Biochemist: What surface of the target does this nanobody cover?

Structural biologist: Mostly strands and adjoining loops of a polymer-forming cytoskeletal protein from a Phycisphaerae bacterium. Structures and binding outcomes alike come from computed models of the interface, not measurements.

Biochemist: The target is MTIVCLYCNKPQEVSRRAVQLTCKHCYKSLKVEDILIKQYEARRSIETCGMVVVEKRGHVVADRILCGGLIVRGKVKGAVTSRGSVLVGPEADLIGDVTAPALAVGAGAVLNGNYQIVPTQPE

The starting binder, numbered sequentially, is QVQLVESGGGLVQAGGSLRLSCAASGSTSGIYSVGWYRQAPGKQRELVAVIFYDGITYYADSVEGRSTISSDNAKNTVYLQLSSLKPEDTAVYYCNAIKDSPDRPGGFDMYWGQGTQVTVSS

This is the structural model for those sequences.
Amino acid sequence: MTIVCLYCNKPQEVSRRAVQLTCKHCYKSLKVEDILIKQYEARRSIETCGMVVVEKRGHVVADRILCGGLIVRGKVKGAVTSRGSVLVGPEADLIGDVTAPALAVGAGAVLNGNYQIVPTQPE
Amino acid sequence: QVQLVESGGGLVQAGGSLRLSCAASGSTSGIYSVGWYRQAPGKQRELVAVIFYDGITYYADSVEGRSTISSDNAKNTVYLQLSSLKPEDTAVYYCNAIKDSPDRPGGFDMYWGQGTQVTVSS
């Protein structure tokens, strides 16, 4: 499977069974597993090249969320940097700044922050 | 700045109850949530319960049905009532507050108390 490094933004092939690895370009440690948030969690950061999914009853508060993609069905408070699309479901909350290539918002969602949505066009 | 002081810990027999208190002082306007965490020797800190500014509460599975979190806004104090205590509940219990920061959307400051020891004997 192909992932995009959270720090250098370069793609690389990894095993489908990988949980964690070192980026072959910038040598930083990367998580590649999907993270499922089913409950309240308060952290300084969440970092994965995989998907972060916040379920309807999930509620995350984090300074930084660096991810390969984000799906919000519950509540997110914090700054998001995503290498893939950010999907905010119906009646979900996303409070904080977002940097991503795409942002989709369902009916009744609550958003508050600054959005930098720049389609991925790497050289 | 917010200062948090926990109290109410101690030694209790299995099956007993305790009420922990977290008193907040300083600049307490804008508190988003107050939560209780615990850390047993050799284990990672884990969430126990949290109460949000709107009164909604959340409990970890390990204590659901055996705990109640509540607030007394007049005293700036959050309580955690623990019942049916088990030896595995032995830990240092920490109070945590999330306070909204006006600097940016979604910004917050996080505050921790010093902890109170709960010891449950068989």

The binder's Y32, in CDR1, hydrogen-bonds to the target's H59 and packs against H59 and K77. What is the binding consequence of Y32R?

Structural biologist: Greatly reduced predicted binding, with no reliable pose. Arginine probably suffers from losing the ring and bringing positive charge beside K77.

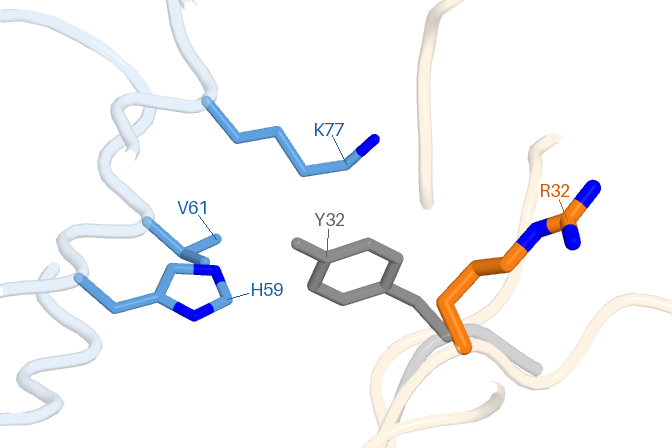
Y32R overlaid on the earlier pose near target H59, V61 and K77, with the old side chain gray, the new orange and target residues blue. Throughout, dashed lines are the polar contacts of just the one model drawn; the discussion ignores those that don't recur across predictions.

Biochemist: Neighbouring S33 hydrogen-bonds to the target's Y40. Would S33D bind any differently?

Structural biologist: Yes, far more weakly in the prediction, which finds no settled placement. A carboxylate may be costly to bury against Y40.

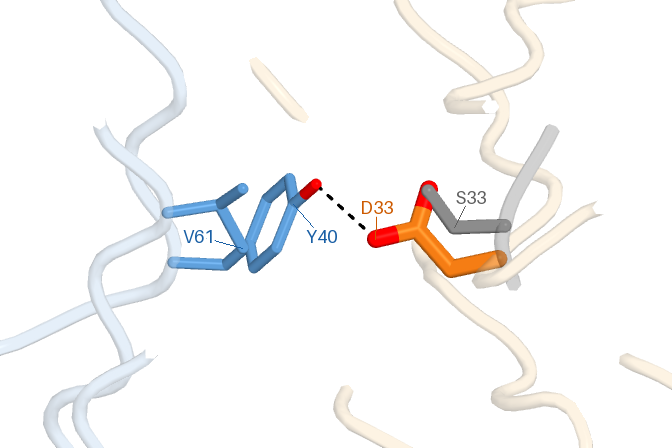
S33D with target Y40 and V61.

Biochemist: In CDR2, Y58 lies against the target's Q39 and Y40, hydrogen-bonding to Q39. Is combining Y32D, S33R and Y58P helpful or a liability?

Structural biologist: A severe predicted liability, without convincing docking. Three hydrogen-bonding side chains change together, so blame can't be assigned.

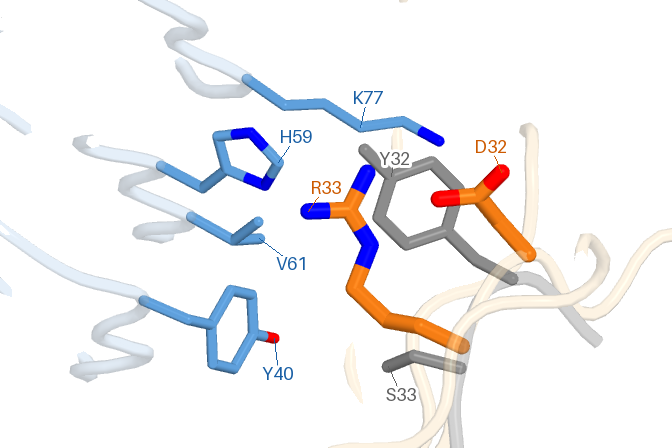
Y32D and S33R with target Y40, H59, V61 and K77.

Biochemist: In CDR3, D100 forms a salt bridge with the target's K77, G107 grazes K77, and G106 brushes K77, G78, I95 and G96. Is D100Q with G106N and G107D an improvement?

Structural biologist: No, a large predicted regression, with the pose uncertain. Removing D100's charge or crowding the glycine positions could each contribute.

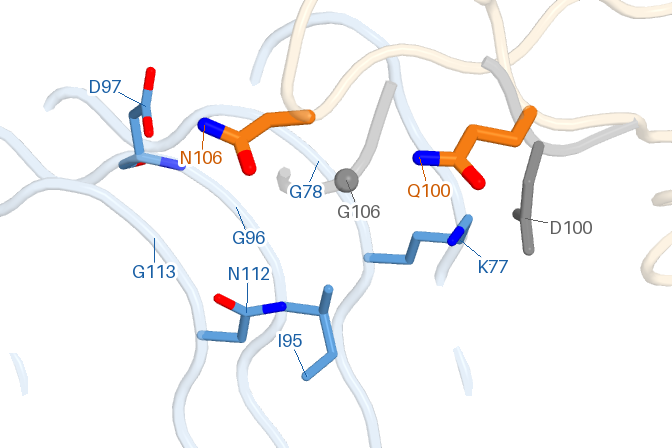
G106N and D100Q overlaid on the earlier pose near target K77, G78, I95 and G96.

Biochemist: I56, in CDR2, makes no consistent target contact. Is I56E better, worse or the same?

Structural biologist: Better, as modelled, and it becomes the running best. E56 forms a salt bridge with the target's K75, so the gain probably comes from pairing opposite charges.

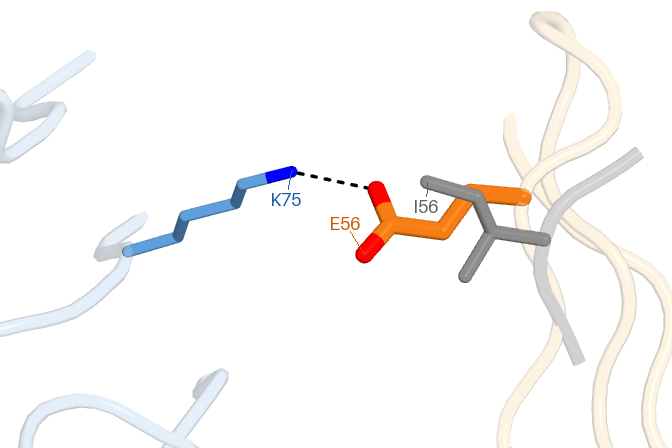
I56E with target K75.

Biochemist: I98, in CDR3, only skims the target's Y40, A42 and V61. If I add I98N, does binding go down?

Structural biologist: Yes, predicted binding drops sharply, and no dependable pose emerges. Such light contacts hardly explain that; isoleucine may support the loop or shield this hydrophobic patch.

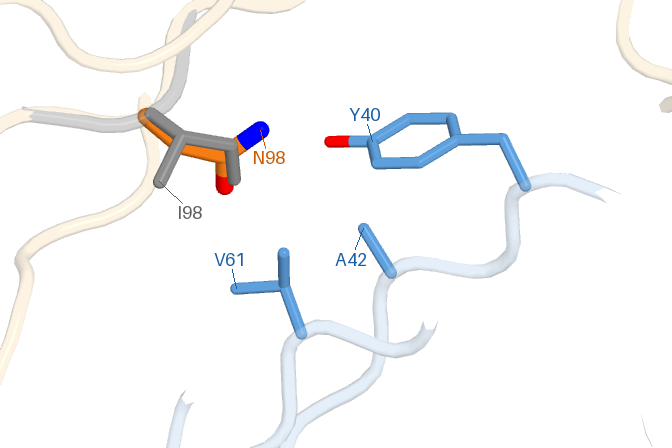
I98N overlaid on the earlier pose near target Y40, A42 and V61.

Biochemist: F108, also in CDR3, rests on the target's V61, A62 and D63. How would you summarise F108P?

Structural biologist: Much weaker predicted binding, with no trustworthy docking. Proline removes a broad aromatic surface and constrains the backbone, both plausible costs.

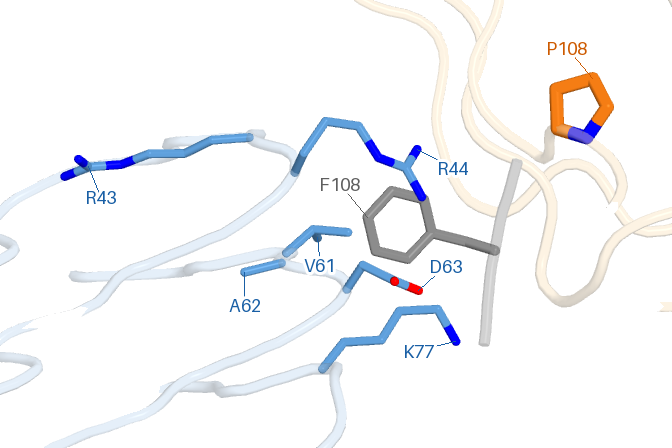
F108P overlaid on the earlier pose near target V61, A62 and D63.

Biochemist: Would G107Q alone, replacing the glycine that grazes the target's K77, differ from the running best?

Structural biologist: Yes, it is expected to bind more weakly. Q107 packs against the target's D63, and F108's backbone gains hydrogen bonds to R44 and D63. But the binder's P105 loses its contact with G113, and its R104 approaches the target's similarly charged R44. The loop seems to shift at a net cost.

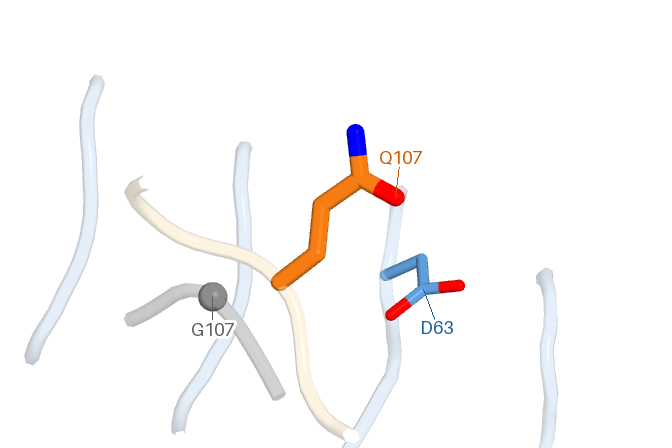
G107Q with target D63.

Biochemist: G106 lightly touches the target around G78 and G96. Does G106A help, or is it a liability?

Structural biologist: A major predicted liability, leaving the pose unresolved. Perhaps even a methyl group won't fit, or the loop needs backbone angles that favor glycine.

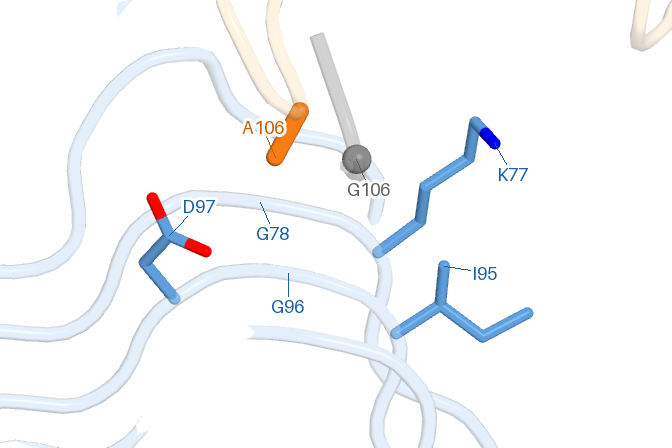
G106A with target K77, G78, I95 and G96.

Biochemist: V50, in CDR2, contacts the target's Y40, while in CDR3 M110 contacts A42 and D100 pairs with K77. Is the V50A, D100Y and M110Y candidate an improvement?

Structural biologist: No, a steep computed regression, with no credible placement. Reduced packing, a lost charge pair and added bulk are all suspects, none isolated.

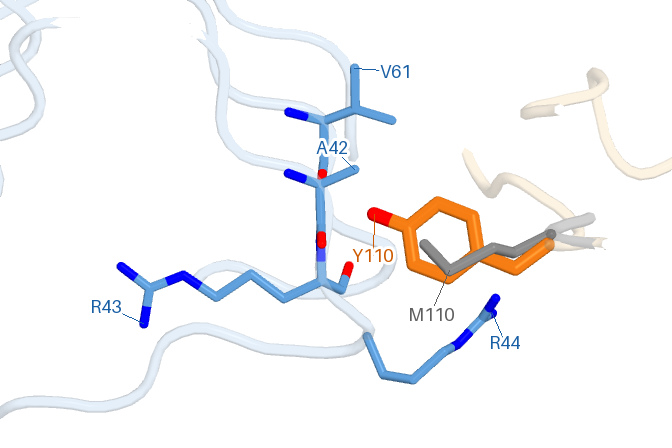
M110Y overlaid on the earlier pose near target A42, R43, R44 and V61.

Biochemist: G106 also brushes the target's K77. Is G106E better, worse or the same?

Structural biologist: Far worse in the model, which can't place it reliably. Given the alanine result, having any side chain here is probably the problem, whatever its charge.

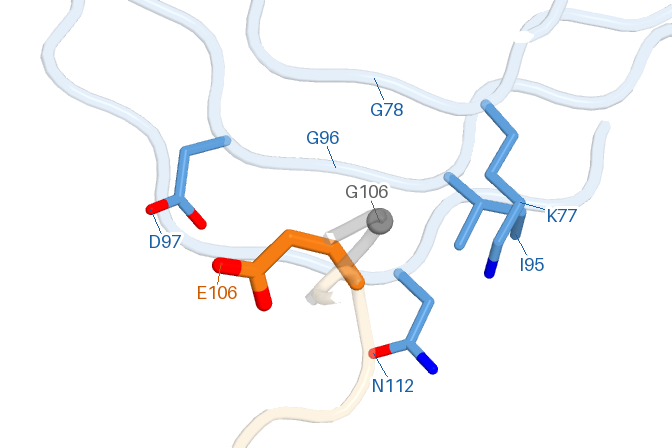
G106E with target K77, G78, I95 and G96.

Biochemist: If I introduce Y32H, changing the ring against the target's H59 and K77, does binding go down?

Structural biologist: Yes, predicted binding falls steeply, with no clear pose. Like arginine, histidine presumably can't reproduce tyrosine's combination of ring packing and a well-placed hydroxyl.

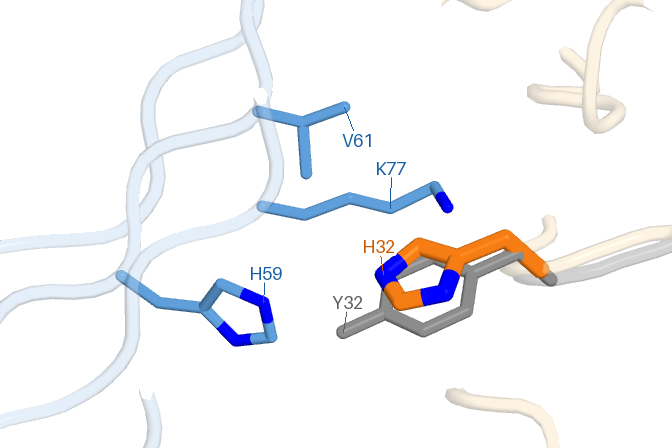
Y32H with target H59, V61 and K77.

Biochemist: F52, in CDR2, lies against the target's Y40 and H59. What is the consequence of F52V?

Structural biologist: Enhanced predicted binding, so it joins I56E in the running best. V52 keeps only the H59 contact, but the binder's D54 gains a salt bridge to K75, and its Y58 a hydrogen bond to H59. The smaller side chain may let CDR2 settle closer.

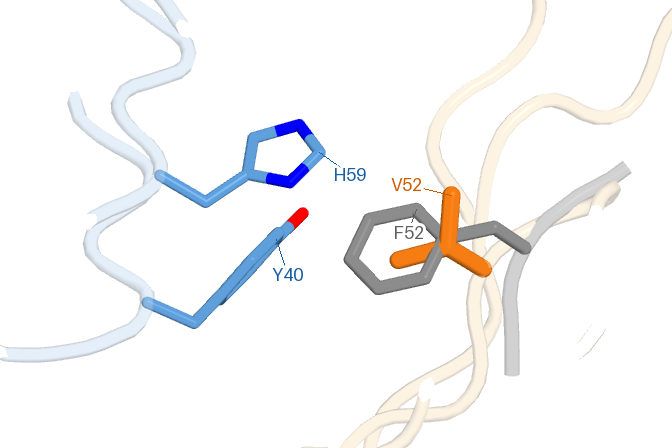
F52V with target Y40 and H59.

Biochemist: S33 hydrogen-bonds to the target's Y40. In CDR3, P105 sits against G96 and G113, and D109 has no regular partner. Would S33A, P105I and D109Y together change binding?

Structural biologist: Yes, the candidate is predicted to bind more strongly, and all three mutations carry forward. A33 just grazes Y40, I105 packs against N112 and G113, and Y109 makes no persistent contact. The new packing may help, though no mutation can be credited separately. The serine's hydrogen bond appears dispensable here.

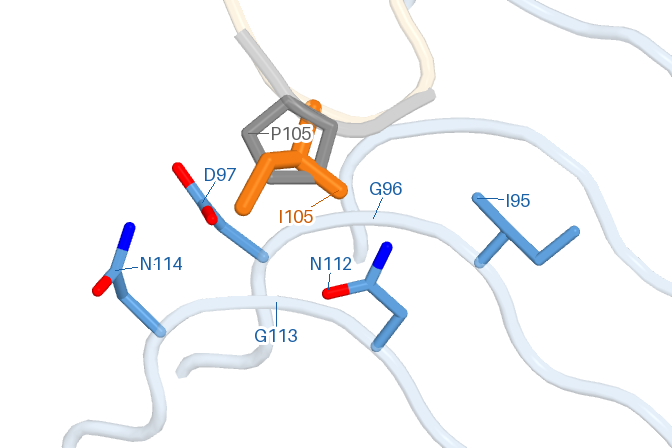
P105I with target G96, N112 and G113.

Biochemist: Y58 now rests against the target's Q39, Y40 and H59, hydrogen-bonding to H59. Is Y58W helpful or a liability?

Structural biologist: A predicted liability. W58 keeps Q39 and Y40 and reaches R57, but loses H59. The larger ring apparently can't compensate for that hydrogen bond.

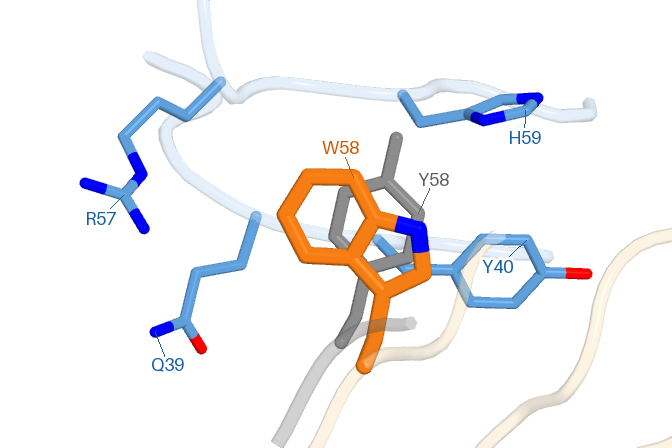
Y58W with target Q39, Y40, R57 and H59.

Biochemist: Which design is best overall?

Structural biologist: The one carrying S33A, F52V, I56E, P105I and D109Y. It has a confidently modelled interface and far better predicted binding than the start.

Its sequence is QVQLVESGGGLVQAGGSLRLSCAASGSTSGIYAVGWYRQAPGKQRELVAVIVYDGETYYADSVEGRSTISSDNAKNTVYLQLSSLKPEDTAVYYCNAIKDSPDRIGGFYMYWGQGTQVTVSS

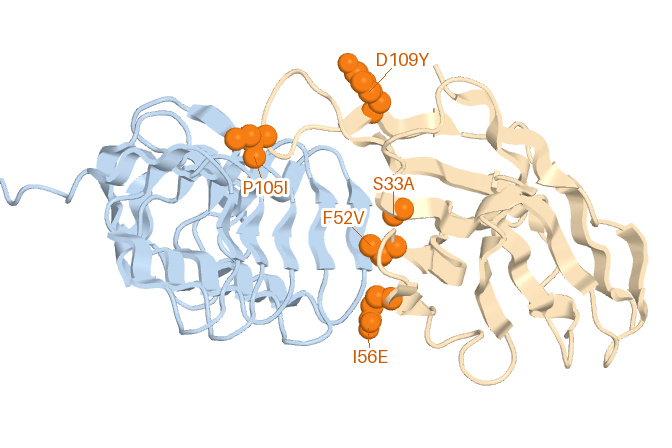
The final complex, with the target pale blue, the binder pale orange and side chains differing from the start as orange spheres.

Biochemist: So what does this target want from a binder?

Structural biologist: The predictions favor hydrophobic and aromatic cover for its strands. The binder's Y32 and Y58 each pack and hydrogen-bond at the target's H59, with the compact V52 alongside. Framework L47 and CDR2's V50 cover Y40, F108 spans V61 to D63 and K77, M110 covers A42, and I105 reaches N112 and G113.

They also favor complementary charges: the binder's D100 against K77, R104 against D63, and acidic CDR2 residues near K75. D54 holds that last salt bridge in the final model, rather than E56.

Keep binder position 33 small and uncharged, 98 hydrophobic, and 106 and 107 glycine. The models argue against replacing either tyrosine at H59, putting proline at 108, or bringing positive charge close to the target's own basic residues.